Recognition of a Bacteroidaceae deaminase by a helical minibinder

The target was a deaminase from Bacteroidaceae, or possibly one domain of it, and the binder was a 72-residue miniprotein.

Target sequence: MARVQVFAVLSLDGCLSEKKGDACWALRPESYDIGKLFDVADYELTPVYPTSRLAENKSESLFLIEATHDTTDYINGLMRLQLIDEIILYTVPFIAGTGCHLFKANLPTSNWNLVEKKEYNGGILRTIYRKKNIQE

Starting binder sequence: RRRRKFFNEVQRALKEVQKGGDEDLVERLLDVLDAIIDANENPELSEEEYEEIIEKEKEKVKEILEEYRASN

Co-folded model of the target and the binder:
């Protein structure tokens, strides 16, 4: 089955960076090991690829999707379908107050294991969570 | 790597083509994406066989884009 990673840069209060203006605090892809995420992934996933095709993909391929204003609805759809295997979060030391939240209302409850954490200069923390297998 | 470049090119084409609402063109581009994945995952392909498959898929994308432009 295809494996899916979501990578996101979030404020302390869970908001995505704006493209421009005062709320633009996106991390440079050359820094914070972000380039390594793309180097390890087999494909970049974007919303043009239907979730039905992703769910039916029998390859062992690794897909990486970046959380942005334009992908949040798609990513939340993946979460509701339980198609995300890992969540890679970069937390920046900033409170946005208001903005585009990655995690929307009414997501199914799920459990995740912290599998990696790394601190960077400037108070930036990377955490990697892997979906936990749930037995009922 | 080379598979990301063409794969991403096809995704960009798909983003444009889906604006036209022609589901046949969209489905054909999605089939191209899946063919790239299948070729990359097939361990029995020689480098020459892989390159032939990718070249055929590139011609399909060219044809699809020409049909799209003709229809707007």
């Amino acid at each position: 089955m295809a494996r899916v990673q979501v990578f996101a840069v979030l404020s302390l209060d869970g908001c995505l960076s704006e493209k421009k203006g005062d709320a633009c605090w996106a991390l440079r892809p050359e820094s914070y090991d972000i380039g390594k995420l793309f180097d390890v992934a087999d494909y970049e996933l974007t919303p043009v690829y239907p979730t039905s095709r992703l769910a039916e993909n029998k390859s062992e391929s690794l897909f990486l999707i970046e959380a942005t204003h334009d992908t949040t609805d798609y990513i939340n759809g993946l979460m509701r379908l339980q198609l995300i295997d890992e969540i890679i979060l970069y937390t920046v030391p900033f409170i946005a107050g208001t903005g585009c939240h990655l995690f929307k209302a009414n997501l199914p409850t799920s459990n995740w294991n912290l599998v990696e954490k790394k601190e960077y200069n400037g108070g930036i923390l990377r955490t990697i969570y892997r979906k936990k297998n749930i037995q009922e | 790597r080379r598979r990301r470049k063409f794969f991403n090119e096809v995704q960009r084409a798909l983003k444009e083509v889906q604006k036209g609402g022609d589901e046949d063109l969209v489905e054909r581009l999605l089939d191209v994406l899946d063919a790239i994945i299948d070729a990359n995952e097939n361990p029995e392909l020689s480098e020459e066989e892989y390159e032939e498959i990718i070249e055929k898929e590139k011609e399909k994308v060219k044809e699809i884009l020409e049909e799209y432009r003709a229809s707007n």

The site centred on a target strand containing Tyr43 and Glu44 and the following loop, with Thr46, Val48, Tyr49 and Pro50. Around these lay Phe38 to Asp42, the helical residue Arg53, the loop holding Ser59 and Ser61, and Phe63 on another strand. The binder met this surface with its first and second helices.

All structures and binding effects described here were computed predictions, not experimental findings. Each design was made from, and compared with, the best one so far, called the parent. Swaps always refer to binder residues.

Design 1. The Asp34Thr + Glu41Tyr variant was predicted to bind more weakly than the parent. On the second helix, Asp34 had hydrogen-bonded to target Tyr49 and formed a salt bridge with target Arg53; neutral threonine kept only a hydrogen bond to the arginine. Tyr41 lay against target Ser59 and Glu60 without glutamate's bond to Ser61, and binder Ile37 lost touch with target Phe63. Either swap could have been responsible.

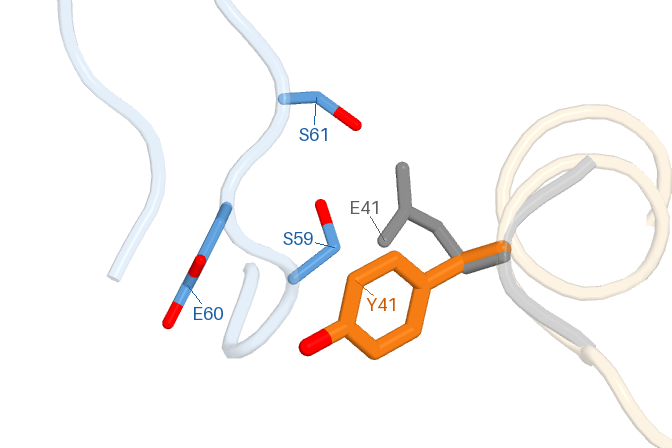
Glu41Tyr beside target Ser59, Glu60 and Ser61, with the old side chain gray, the new one orange and target residues blue. The close-ups each come from a single predicted structure, whose polar contacts are dashed; some don't hold up in repeat predictions, and the text doesn't count them.

Design 2. One would expect Leu30Ser + Asp34Glu to bind far more weakly than the parent. Leu30 had rested against target Pro50 and Arg53. Serine removed most of that nonpolar bulk, while glutamate lengthened the reach of the neighbouring acid. No reliable bound arrangement emerged, so the new contacts were unknown.

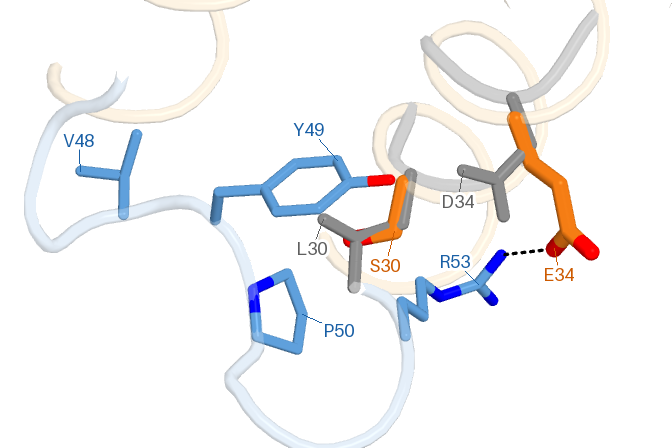
Leu30Ser + Asp34Glu with target Val48, Tyr49, Pro50 and Arg53.

Design 3. With Asp34Asn + Ile37Met in the binder, predicted affinity fell steeply. Asparagine kept the hydrogen bond to target Tyr49 but, being uncharged, gave up the salt bridge to Arg53. Methionine retained isoleucine's contacts with target Tyr43 and Phe63 and also reached Tyr49, while binder Glu41 no longer lay against target Ser59. The lost charge was a plausible cause, though methionine's flexibility may also have mattered.

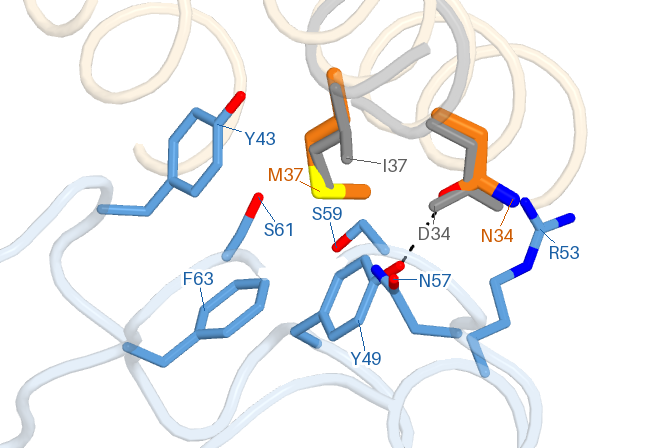
Asp34Asn + Ile37Met among target Tyr43, Tyr49, Arg53 and Phe63.

Design 4. What Glu27Trp + Ile36Asp did to modelled binding was reduce it. Tryptophan only grazed target Arg53, where glutamate had made a salt bridge. Position 36 hardly met target Tyr43 before or after, but aspartate is a poor helix former and may have unsettled the binder itself.

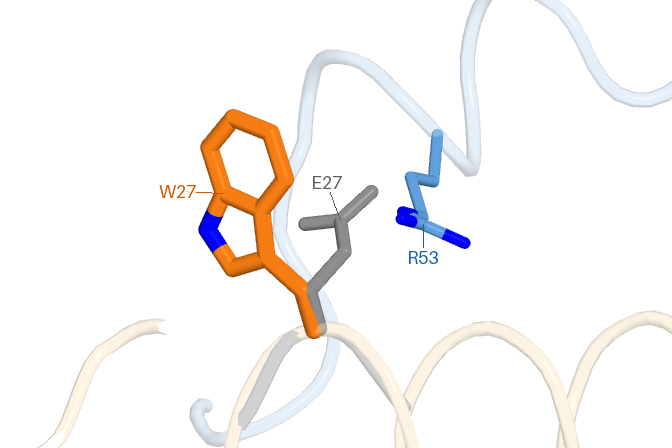
Glu27Trp beside target Arg53.

Design 5. Evaluation of Phe7Arg + Ile37Leu predicted much weaker binding than the parent's. Both original residues, one from each helix, had pressed against target Tyr43, and neither replacement did. Arg7 bonded to the backbone of target Ala41 and Asp42, while Leu37 met Asp42, Ser61 and Phe63. The binder shifted, bringing its Gln11 and Leu33 onto target Tyr43 but pulling Gln11 off Thr46. The new contacts apparently could not replace the original fit.

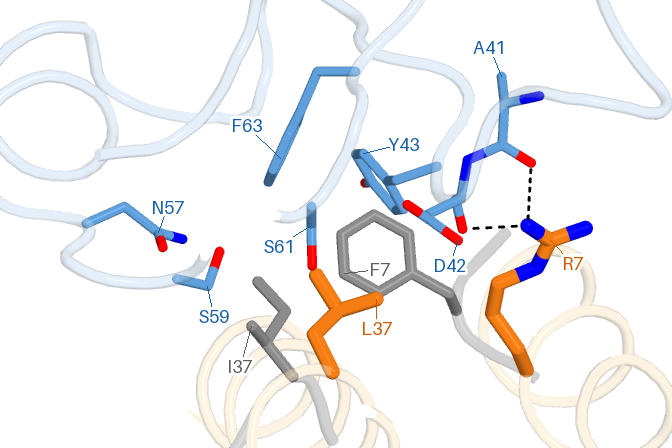
Phe7Arg + Ile37Leu around target Ala41, Asp42, Tyr43, Ser61 and Phe63.

Design 6. For Gln11Val + Gln18Val, predicted binding deteriorated. On the first helix, Gln11 had hydrogen-bonded to the backbone of target Glu44 and Thr46 and to the Thr46 side chain. Valine, lacking an amide, merely rested against Thr46. Val18 preserved the contact with target Val48, and binder Arg1 gained a salt bridge to target Asp42, so the lost hydrogen bonds seemed the likelier cause.

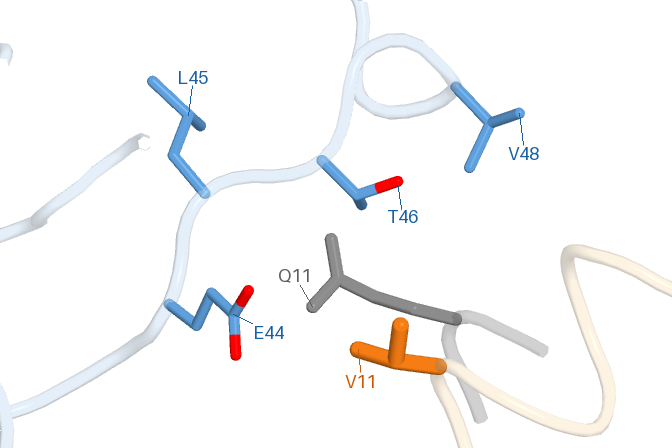
Gln11Val beside target Glu44, Thr46 and Val48.

Design 7. The Arg4Lys + Asn8Ser variant was predicted to bind more tightly than the parent. Lysine kept arginine's hydrogen bonds to the backbone of target Phe38 and Ala41 and added one to that of Asp39; exposed carbonyls at a helix end generally suit an ammonium group. Ser8, like asparagine, scarcely reached target Glu44. Elsewhere, binder Phe7 gained target Phe63, and binder Glu41 bonded to the backbone of target Glu60. The swaps' shares could not be separated, and both were carried forward in the new parent.

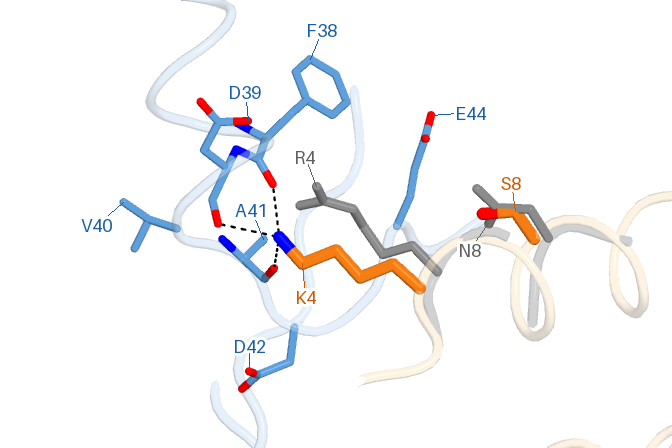
Arg4Lys + Asn8Ser near target Phe38, Asp39, Ala41, Asp42 and Glu44.

Design 8. Gln18Arg + Asn40Arg would be expected to bind less tightly than this parent. Arg18 traded side-chain packing against target Val48 for a hydrogen bond to its backbone. Arg40 abandoned asparagine's bond to target Tyr43 for a salt bridge with Asp42. Such exposed polar contacts compete with water and may repay little.

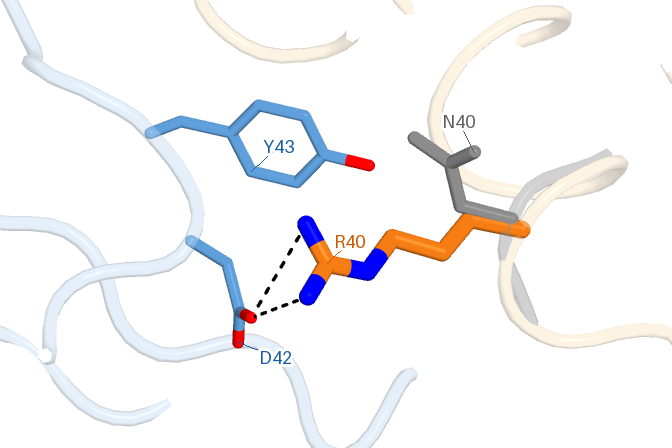
Asn40Arg beside target Asp42 and Tyr43.

Design 9. When Arg2His + Asn40Arg went into the binder, predicted affinity held about level. Position 2, in the terminal loop, made no lasting contact either way. Arg40 again exchanged target Tyr43 for Asp42, and binder Ile36 settled against that tyrosine. The exchange thus seemed tolerable, which cast suspicion on Gln18Arg in the previous design. The parent was retained.

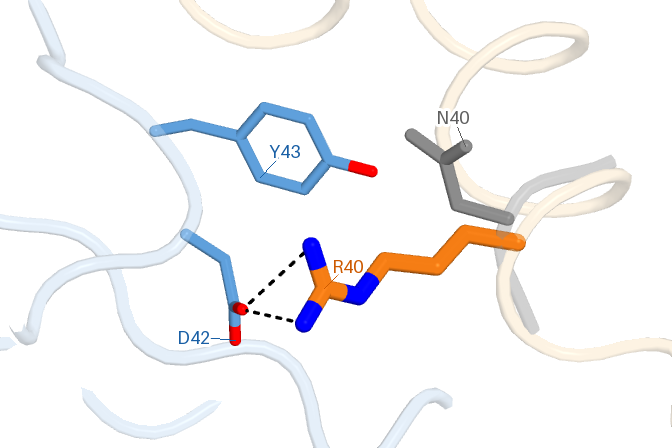
Asn40Arg with target Asp42 and Tyr43.

Design 10. The modelled effect of Gln11Thr + Leu14Trp was to reduce binding sharply. No trustworthy docking was obtained, leaving the cause uncertain. Threonine was probably too short to reproduce glutamine's bonds to target Glu44 and Thr46, and tryptophan may have crowded target Val48, where leucine had fitted.

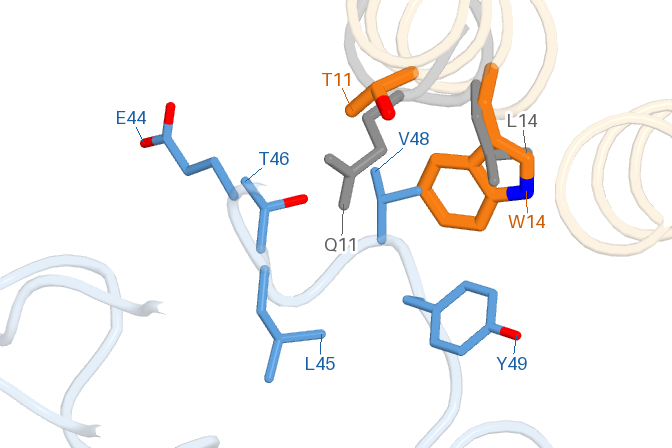
Gln11Thr + Leu14Trp along target Glu44, Thr46, Val48 and Tyr49.

Design 11. Lys15Arg + Glu27Ile was computed to bind about as strongly as the parent, which stayed in place. Arginine lay against target Val48 as lysine had. Isoleucine gave up the salt bridge to target Arg53, suggesting that this pairing was dispensable, perhaps because binder Asp31 and Asp34 also served that arginine.

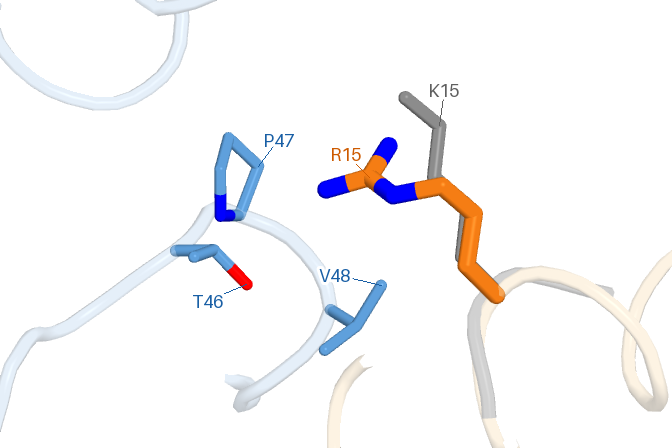
Lys15Arg near target Thr46, Pro47 and Val48.

Design 12. For Ile36Thr + Ile37Thr, predicted binding deteriorated greatly. Position 36 remained marginal to the interface, while Thr37 kept target Tyr43 but lost Phe63. Binder Asp34 and Glu41 also lost their hydrogen bonds to target Tyr49 and Glu60, respectively, although binder Phe7 gained Tyr49. Adjacent polar, branched residues may have loosened the second helix.

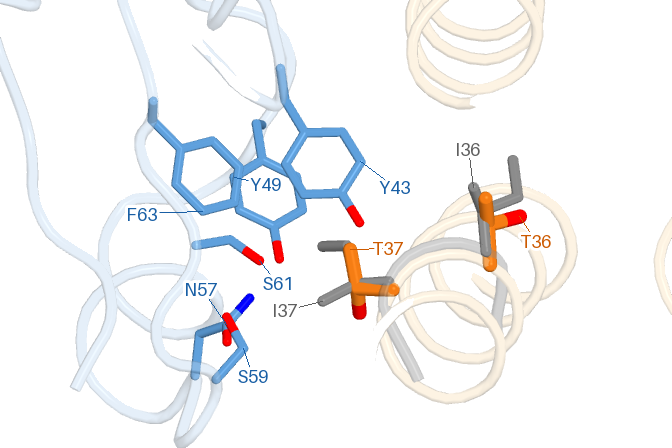
Ile36Thr + Ile37Thr near target Tyr43, Tyr49 and Phe63.

Design 13. The Ser8Lys + Leu14Ile variant and the parent were predicted to bind about equally. Lys8 reached target Glu44 to form a salt bridge, and isoleucine covered target Val48 as leucine had, but binder Lys15 slipped off that valine. The changes were probably minor or offsetting, and neither swap was kept.

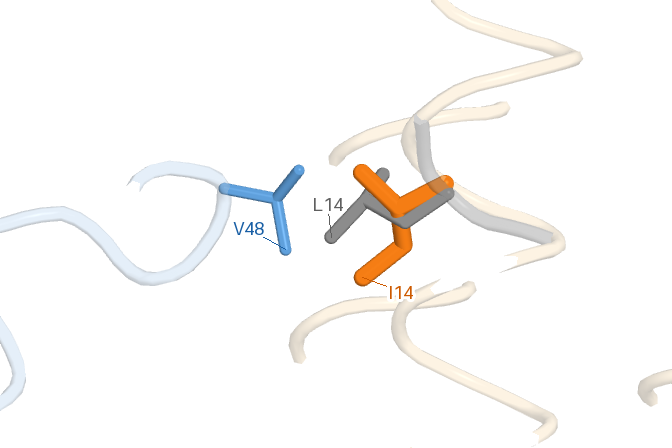
Leu14Ile against target Val48.

Design 14. One would expect Leu30Met + Ile37Trp to bind far more weakly than the parent. The binder could not be placed with any certainty. Tryptophan may have been too large for isoleucine's place by target Tyr43 and Phe63, or methionine may have fitted poorly against target Pro50 and Arg53.

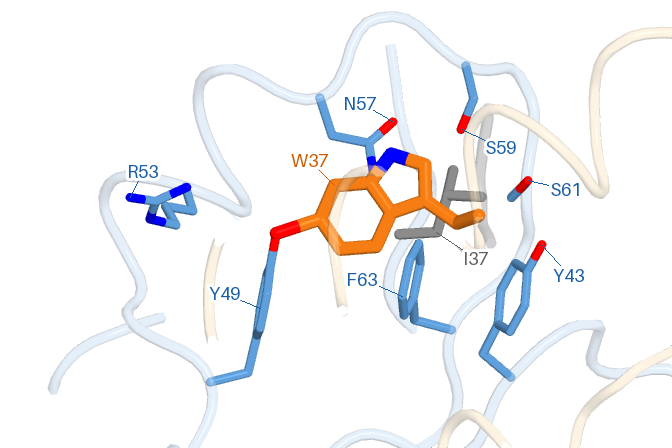
Ile37Trp among target Tyr43, Tyr49, Ser61 and Phe63.

Design 15. Putting Leu30Met + Leu33Tyr into the binder lowered predicted affinity greatly, again without a dependable bound structure. Leu33 had leaned on target Tyr49, where a bulky phenol may not have fitted. Every design replacing Leu30 had fared this way, implicating that leucine, although it was never changed alone.

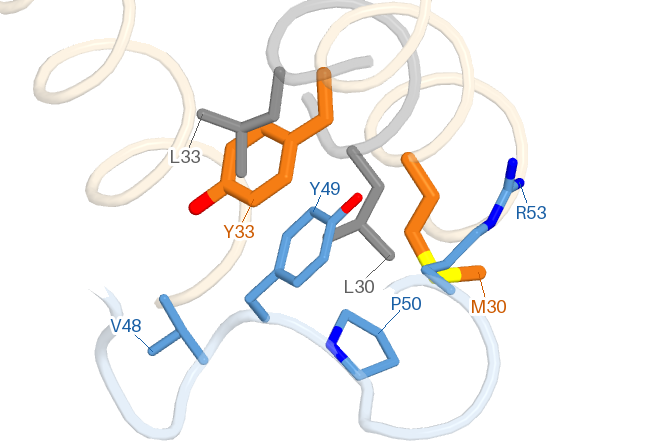
Leu30Met + Leu33Tyr beside target Tyr49, Pro50 and Arg53.

Design 16. What Ile37Val + Glu41Asp did to modelled binding was essentially nothing, and the parent stood. Valine kept target Tyr43 but fell short of Phe63. Aspartate still touched target Ser59 but lost the hydrogen bonds to Glu60 and Ser61. None of the lost contacts therefore appeared essential.

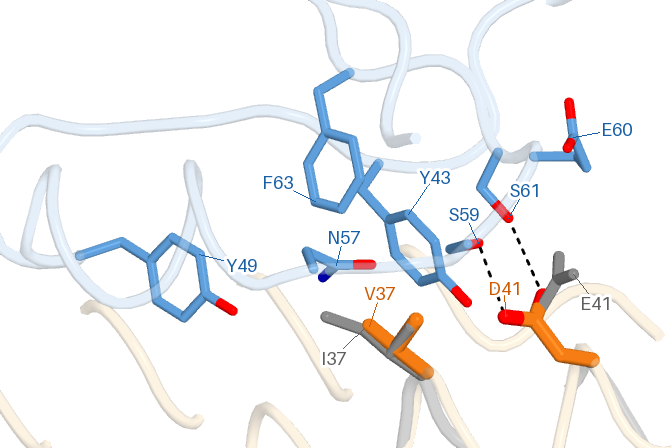
Ile37Val + Glu41Asp near target Tyr43, Ser59, Glu60, Ser61 and Phe63.

Design 17. On evaluation, Asp34Ser + Glu41Tyr was predicted to bind more weakly than the parent. Serine hydrogen-bonded to target Arg53 but lost the salt bridge and the bond to Tyr49. Tyr41 touched only target Ser59; binder Ile37 left target Phe63, and binder Phe7 gained Tyr49. Since glutamate's bonds had seemed expendable, the missing Asp34 carboxylate was the stronger suspect, though tyrosine's bulk was not excluded.

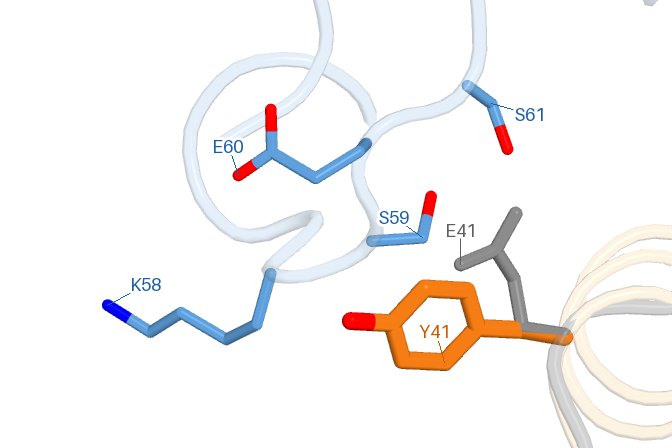
Glu41Tyr beside target Ser59, Glu60 and Ser61.

Design 18. For Arg3Pro + Glu41Ala, predicted binding improved. Arg3 had found no stable partner, whereas proline, which is well accommodated at the start of a helix, lay against target Tyr43. Alanine surrendered glutamate's hydrogen bonds and only brushed target Ser59 and Ser61. Binder Lys4 gained contact with target Glu44 and released Asp39. Added cover for the tyrosine may have helped, as may removing an acid near target Glu60. Both swaps entered the new parent.

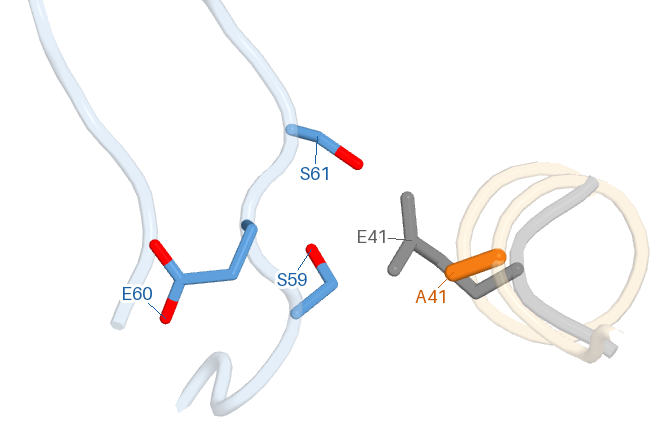
Glu41Ala beside target Ser59, Glu60 and Ser61.

Design 19. The Glu27Asp + Ile37Thr variant was predicted to bind about as well as this parent, and was not adopted. Asp27 lost the salt bridge to target Arg53. Thr37 kept target Tyr43 and exchanged Phe63 for a hydrogen bond to Asn57. Binder Ala41 gained target Ser59, while Lys4 left target Glu44 and Leu30 lost its backbone bond to target Arg53. Tolerance of Thr37 here pointed to the Ile36 swaps in designs 4 and 12, although the parents differed and direct contacts did not explain such a role.

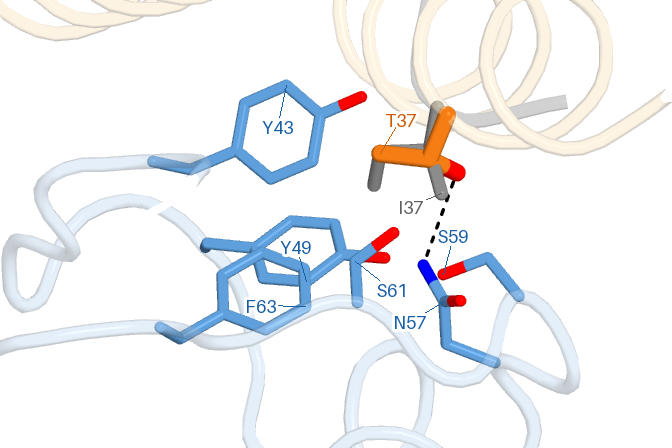
Ile37Thr among target Tyr43, Asn57 and Phe63.

The best binder overall was design 18, carrying Arg3Pro + Arg4Lys + Asn8Ser + Glu41Ala. It was predicted to bind far better than the starting design, with a confidently modelled interface.

Final binder sequence: RRPKKFFSEVQRALKEVQKGGDEDLVERLLDVLDAIIDANANPELSEEEYEEIIEKEKEKVKEILEEYRASN

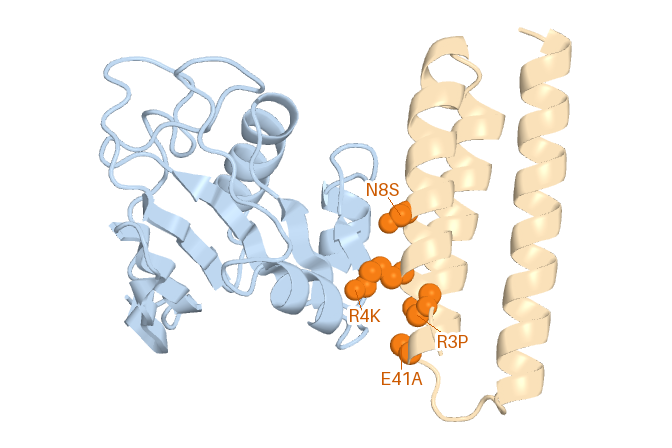
The final complex, with the target pale blue, the binder pale orange and side chains that differ from the start as orange spheres.

Because swaps came in pairs, the lessons for single positions remained inferences. On the first helix, the predictions favored Pro3 and an aromatic Phe7 against target Tyr43, Lys4 at the backbone of target Phe38 and Ala41, and the long amide of Gln11 along target Glu44 and Thr46. Target Val48 was suited by leucine or isoleucine at binder position 14 and lysine or arginine at 15.

On the second helix, they favored Leu30 against target Pro50 and Arg53, Leu33 against Tyr49, and Asp34 linking Tyr49 with Arg53. Binder Asp31 also paired with that arginine but was never varied. Position 37 suited a compact, beta-branched side chain facing target Tyr43, with isoleucine retained and valine or threonine tolerable. Ile36 seemed worth keeping, whereas position 27 needed no acid and position 41 could be small.

The predictions argued against shortening Gln11, replacing Leu30 or Asp34, making position 36 polar, or putting large aromatics at 14, 33 or 37. They gave no sign that extra salt bridges at the rim paid off, and favored close nonpolar packing supported by well-placed polar bonds.